# A minibinder at the surface of a LarC family protein

The target is a LarC family nickel insertion protein from Paenibacillaceae, or possibly one domain of it: MFDEHKQEHKEGGMVMLQTNIDDMNPEFCPYVSERLLLAGAHDVFWIPILMKKGRPGFLLNVLTHSNLIEAMETIVFEETTTLGMRYVWTECKRLERHWVDVETAWGTIGVKVGVMGGKTVQFAPEYAHCEAVAKANGIPLKTVYEAARRGYHDLQPVEGKDRNENQIK

The starting design is a 73-residue minibinder: GYEENAAAIEYYREQLRKIRRQLRNGDVLAGKANARVLHRRLTDELFDNKDLSQEQQDQIRELMREADDILMQ

Predicted complex (target, then binder):
Amino acid sequence: MFDEHKQEHKEGGMVMLQTNIDDMNPEFCPYVSERLLLAGAHDVFWIPILMKKGRPGFLLNVLTHSNLIEAMETIVFEETTTLGMRYVWTECKRLERHWVDVETAWGTIGVKVGVMGGKTVQFAPEYAHCEAVAKANGIPLKTVYEAARRGYHDLQPVEGKDRNENQIK
Amino acid sequence: GYEENAAAIEYYREQLRKIRRQLRNGDVLAGKANARVLHRRLTDELFDNKDLSQEQQDQIRELMREADDILMQ
């Protein structure tokens, strides 16, 4: 029997590449992560694990589009000690997104806005913009982050306008 | 469609050109921040946009490599 759903999933789908590693120098983990992210991995994360006979190690996870598998494989095999990996095909639901520029006392910060069913359901300042502004101005990163979030709120229409009209005087 | 994707790719090229100008003008922190944001947006485009032709996918990957080169400096 032919599995049409399985074929369609593999051909345009998202995949989690996984490998268990117990013999790599852990100082290399941030370097490996950065190489994978710059090559186009959507996410990279490490889970501490206990392997057979209680041997400590890491589960490396690389979330990527199927058309980037070969690039990810090359990096993982060249930059880690693993001899193999496995693939978990997955589907991801992702919000529609747009960006709004917010002015702060130290410069412009982009804010990523997530939308579902025509409604904003979350927003977040762009970390890279906040980091650059914080470093350039010698201020705490959290201060920049808070200012960007306040700036976004100040740009929004007053929610609860109908509630304000219903409030008791 | 194809024309909307081509316009988006040209917009990304314009952003990369602006970033290179920032770097030449000595605005390194802002330029690298913009390169990181652009690299992420290009990654998301490949991930989310099922309507890209193979040529358009190749163009986006090339822009990703250019942004990567900036970030590795």

The binder's second helix runs from target Ala128, His129 and Ala136, past Trp99 and Glu126, to a patch around Met14, His42 and Arg94. Its third helix meets target Leu38 and Asn67. All structures here are computed, and every binding outcome is inferred from them, not measured.

## The start of the second helix

One would expect the Leu29Glu mutant to bind about as tightly as the starting design. Binder Leu29 rests against target Lys135 and Ala136, whereas glutamate only grazes Ala132 and forms no salt bridge with the lysine. Binder Asp68 also loses contact with target Leu38. The change is not kept.

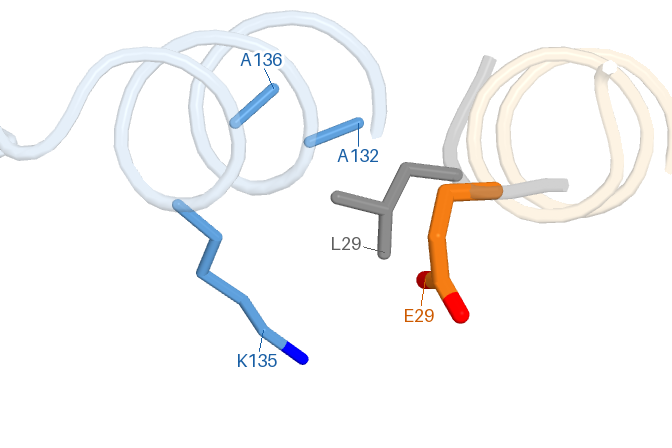
Leu29Glu, with the old side chain in gray, the new one in orange, and target Ala132, Lys135 and Ala136 in blue. Dashes in these pictures mark polar contacts in a single prediction; the text follows the consensus of the predictions, so the two can differ.

The binder with Leu29Thr should, by prediction, bind about as avidly as the start. The shorter threonine trades target Lys135 and Ala136 for Ala132, suggesting that the exact partner at this edge matters little. Leucine stays.

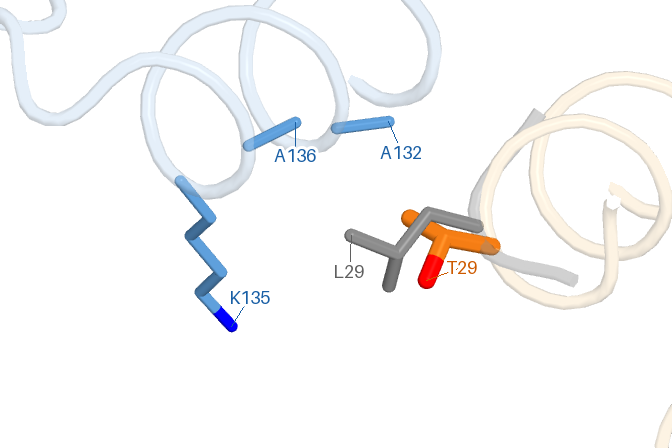
Leu29Thr beside target Ala132, Lys135 and Ala136.

Mutant Ala30Leu/Arg36Leu is predicted to roughly preserve affinity. Binder position 30 only brushes target Ala132 with either side chain. Leu36 skims target Leu38 and Ala128, where arginine lay against Ala128, and binder Leu29 loses target Lys135. Neither new leucine finds much to bury, and neither is kept.

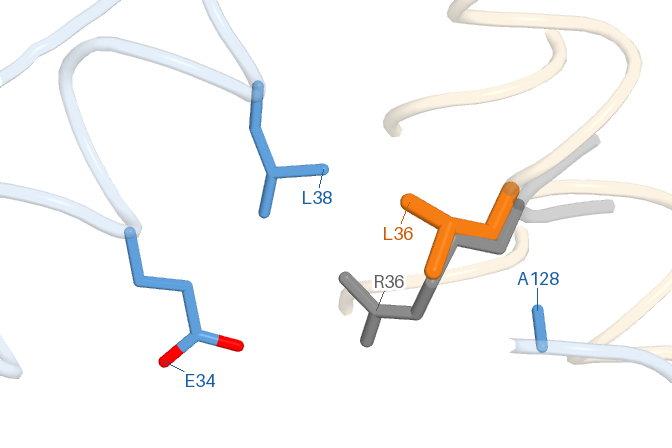
Arg36Leu with target Glu34, Leu38 and Ala128.

## The middle of the second helix

Given Arg40Val, the model expects essentially unaltered binding. Binder Arg40 lies against target His42 and hydrogen-bonds to its backbone and side chain, while valine makes no steady contact. The contacts do not explain why this loss is tolerated. Arginine stays.

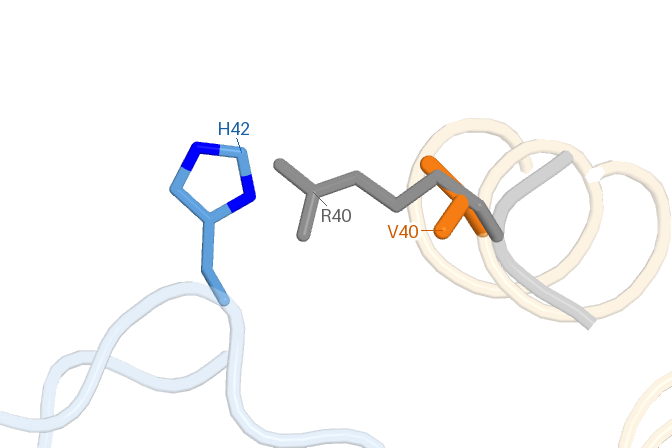
Arg40Val next to target His42.

One would expect Arg41Leu to bind far more weakly than the start. Binder Arg41 lies against target Trp99 and forms a salt bridge with Glu126, a natural fit for a long side chain with a flat, positive tip. Leucine cannot pair with the acid, and the mutant has no reliably predicted placement.

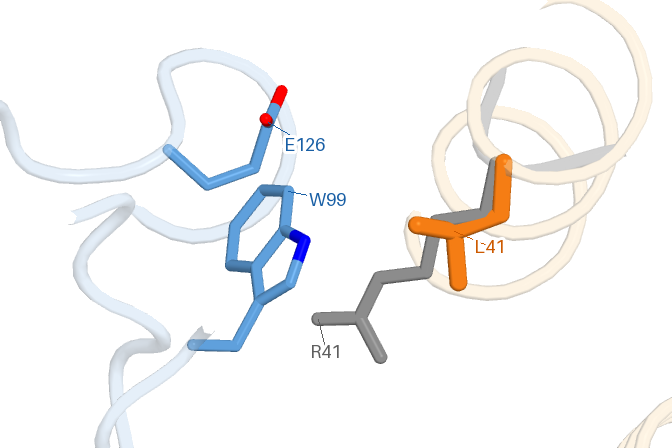
Arg41Leu with target Trp99 and Glu126.

The binder with His39Ile/Arg41Leu is predicted to bind far less avidly than the start. Besides removing the arginine, it gives up the histidine that hydrogen-bonds to the backbone of target Leu38, and its position on the target is uncertain. Arg41Leu alone already fares badly, so the effect of His39Ile cannot be read here.

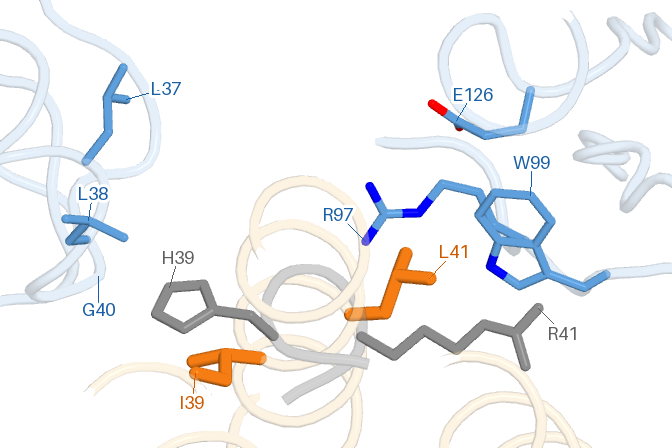
His39Ile/Arg41Leu among target Leu37, Leu38, Trp99 and Glu126.

Mutant Arg41Lys is predicted to lower affinity, so the start remains the best design so far. Lysine keeps the positive charge, yet no dependable complex emerges. Target Trp99 and Glu126 probably favor arginine's reach and flat guanidinium group as well as its charge.

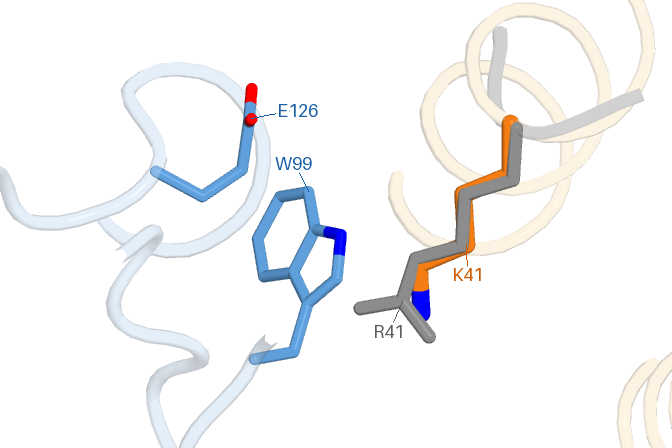
Arg41Lys with target Trp99 and Glu126.

## The third helix near target Leu68

Given Arg61Leu, the model expects improved binding, and this becomes the best design so far. Binder Arg61 only brushes target Asn67 and Leu68, and leucine only brushes Leu68. A nonpolar side chain may suit that neighbor better, though such faint contacts explain little.

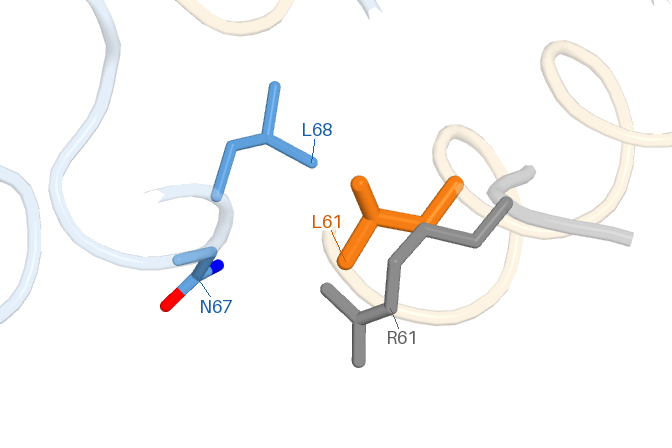
Arg61Leu beside target Asn67 and Leu68.

## The second helix from target His129 to His42

One would expect Val37Lys to bind far more weakly than the best design so far. Binder Val37 nestles against target Glu126 and His129, and with lysine the binder cannot be placed with confidence. Despite the nearby acid, a long, charged side chain may not fit this space.

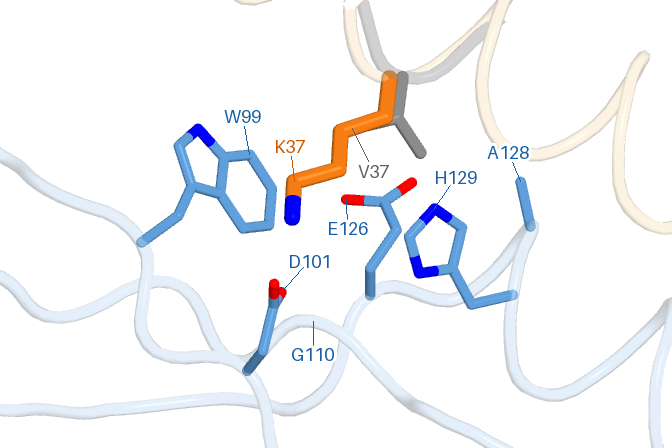
Val37Lys among target Trp99, Glu126, Ala128 and His129.

The binder with Arg41Phe/Thr43His should, by prediction, bind far less avidly than the best design so far. No trustworthy arrangement emerges. Phenylalanine cannot form a salt bridge with target Glu126, and histidine may crowd target Gly40, where threonine sat, but the two effects cannot be separated.

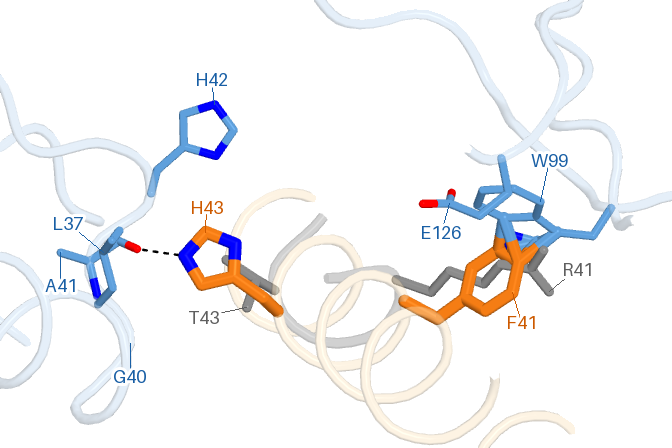
Arg41Phe/Thr43His with target Gly40, His42, Trp99 and Glu126.

Mutant Thr43Val is predicted to enhance affinity and is carried forward with Arg61Leu. Valine keeps threonine's contact with target Gly40 and adds His42, while binder Arg40 gains a hydrogen bond to the backbone of target Ala41. Swapping a hydroxyl for a methyl preserves the shape and probably makes the side chain easier to bury.

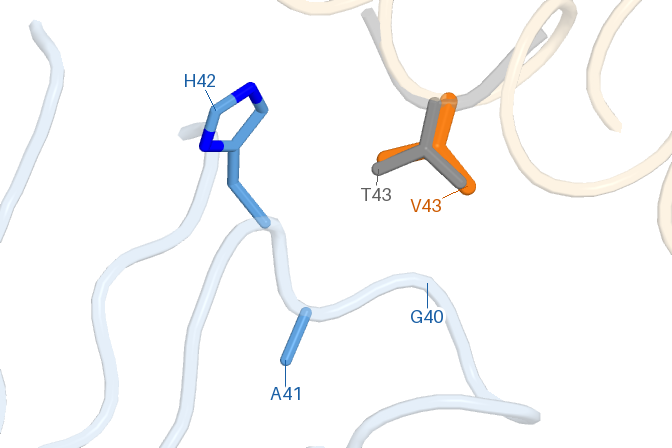
Thr43Val beside target Gly40, Ala41 and His42.

Given His39Ser/Arg41Pro, the model expects greatly diminished binding. In the best design so far, His39 bonds to the backbone of target Leu38 and Arg41 leans on target Trp99; the mutant has no convincing placement. Proline may also distort the helix, though neither change is tested alone.

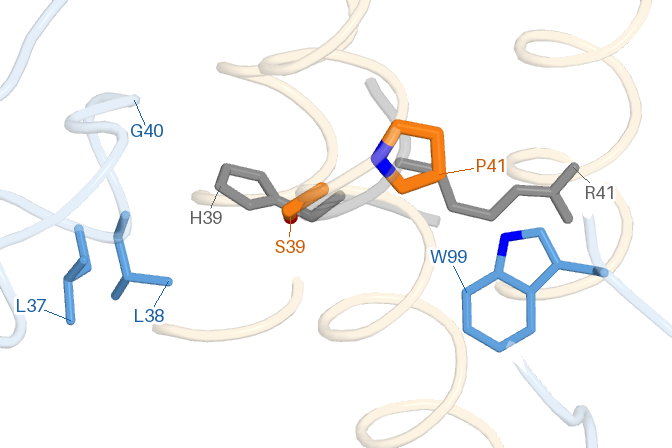
His39Ser/Arg41Pro with target Leu37, Leu38, Gly40 and Trp99.

One would expect Phe47Met to bind about as tightly as the best design so far. Binder Phe47 spreads across target Met14, His42, Leu63, Thr64, His65, Cys92 and Arg94. Methionine loses Leu63, His65 and Cys92, but its flexible nonpolar chain apparently covers enough of the patch. Phenylalanine stays.

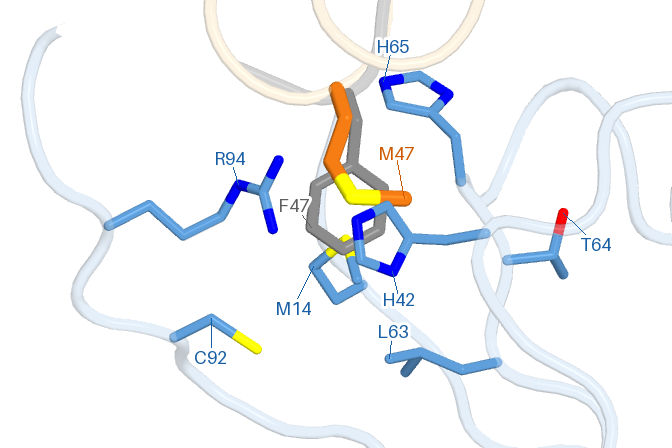
Phe47Met among target Met14, His42, Leu63, Thr64, His65, Cys92 and Arg94.

## The third helix along target Leu38

The binder with Asp68Ala is predicted to bind more avidly and becomes the best design so far. Both side chains touch target Leu38, so the gain may come from removing a charge beside a nonpolar surface. Binder Arg40 also exchanges its hydrogen bond to the backbone of target Ala41 for one to His42.

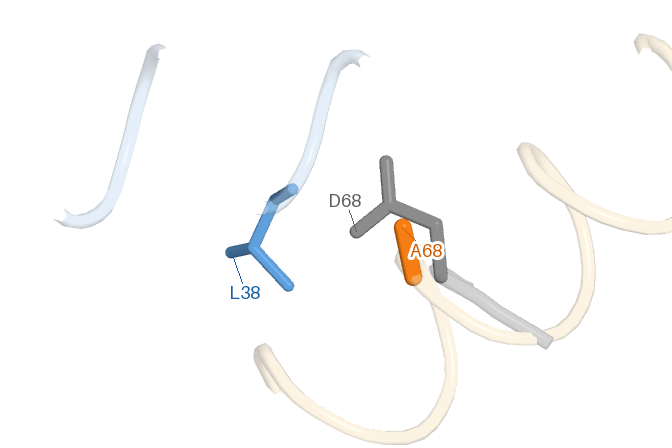
Asp68Ala next to target Leu38.

Mutant Leu61Ile/Met64Ile is predicted to enhance affinity further, and both changes are kept. Binder Leu61 by now rests against target Leu68, as does its replacement. Binder position 64 still only grazes target Ala39 and Gly40, adding a light touch on Leu38, while binder Asp44 gains a hydrogen bond to target His42. The isoleucines may subtly adjust how the helices sit, but neither can be credited alone.

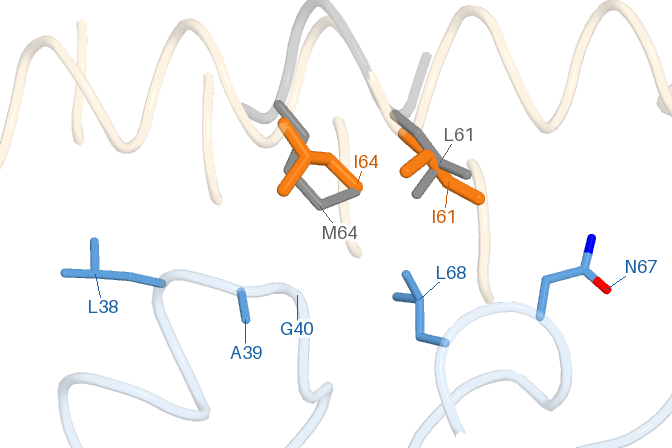
Leu61Ile/Met64Ile with target Leu38, Ala39, Gly40 and Leu68.

## The flanks at target Ala132 and Leu38

Given Leu29Val, the model expects little change in binding. Valine contacts target Ala132 in place of leucine's Ala136, again suggesting a permissive position. Leucine stays.

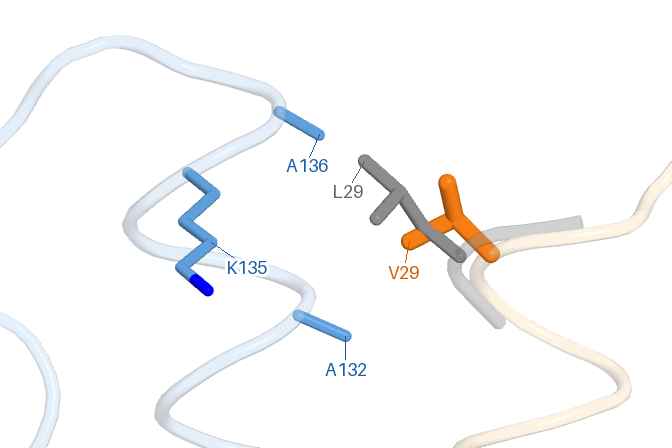
Leu29Val beside target Ala132, Lys135 and Ala136.

One would expect His39Leu to bind about as tightly as the best design so far. Leucine still lies against target Leu38 but cannot hydrogen-bond to its backbone, and binder Phe47 loses target Thr64. That bond appears dispensable when the packing remains. Histidine stays.

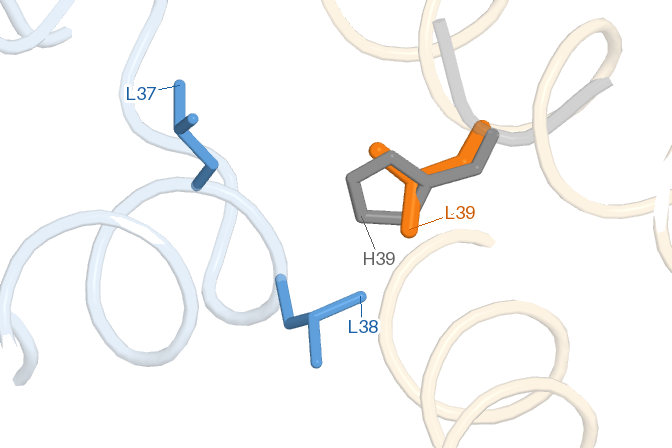
His39Leu beside target Leu37 and Leu38.

The binder with Arg36Asn/Ile64Asp is expected to bind less avidly than the best design so far and is set aside. Asparagine still touches target Ala128 but loses the salt bridge that Arg36 now makes with target Glu34. Aspartate brings a charge near target Leu38 and Gly40, and binder His39 shifts its backbone bond from target Leu38 to Leu37. Either change could be responsible, and a regained bond from binder Arg40 to the backbone of target Ala41 does not compensate.

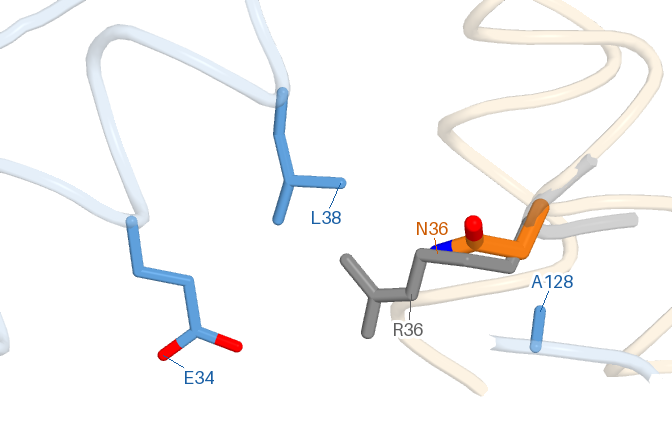
Arg36Asn with target Glu34, Leu38 and Ala128.

## The whole interface

The best design overall is Thr43Val/Arg61Ile/Met64Ile/Asp68Ala, which has a confidently modelled interface and is predicted to bind far better than the start: GYEENAAAIEYYREQLRKIRRQLRNGDVLAGKANARVLHRRLVDELFDNKDLSQEQQDQIIELIREAADILMQ

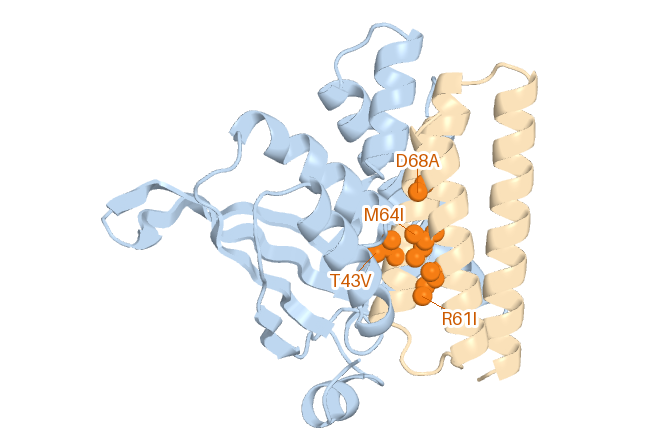
The final complex, with the target in pale blue, the binder in pale orange and the side chains that differ from the start as orange spheres.

The predictions favor arginine at binder position 41, against target Trp99 and Glu126, and compact valines at 37 and 43, against target His129 and Gly40 respectively. At binder position 47, either phenylalanine or methionine serves the patch around target Met14. Binder Asp44 and Asp48 pair with target Arg94, though their importance is untested. On the third helix, the favored set is nonpolar: isoleucines at 61 and 64 and alanine at 68, facing target Leu68 and Leu38.

Binder positions 29, 39 and 40 tolerate the single changes tried. The predictions argue against replacing Arg41, even with lysine, against lysine at 37, and against combining asparagine at 36 with aspartate at 64.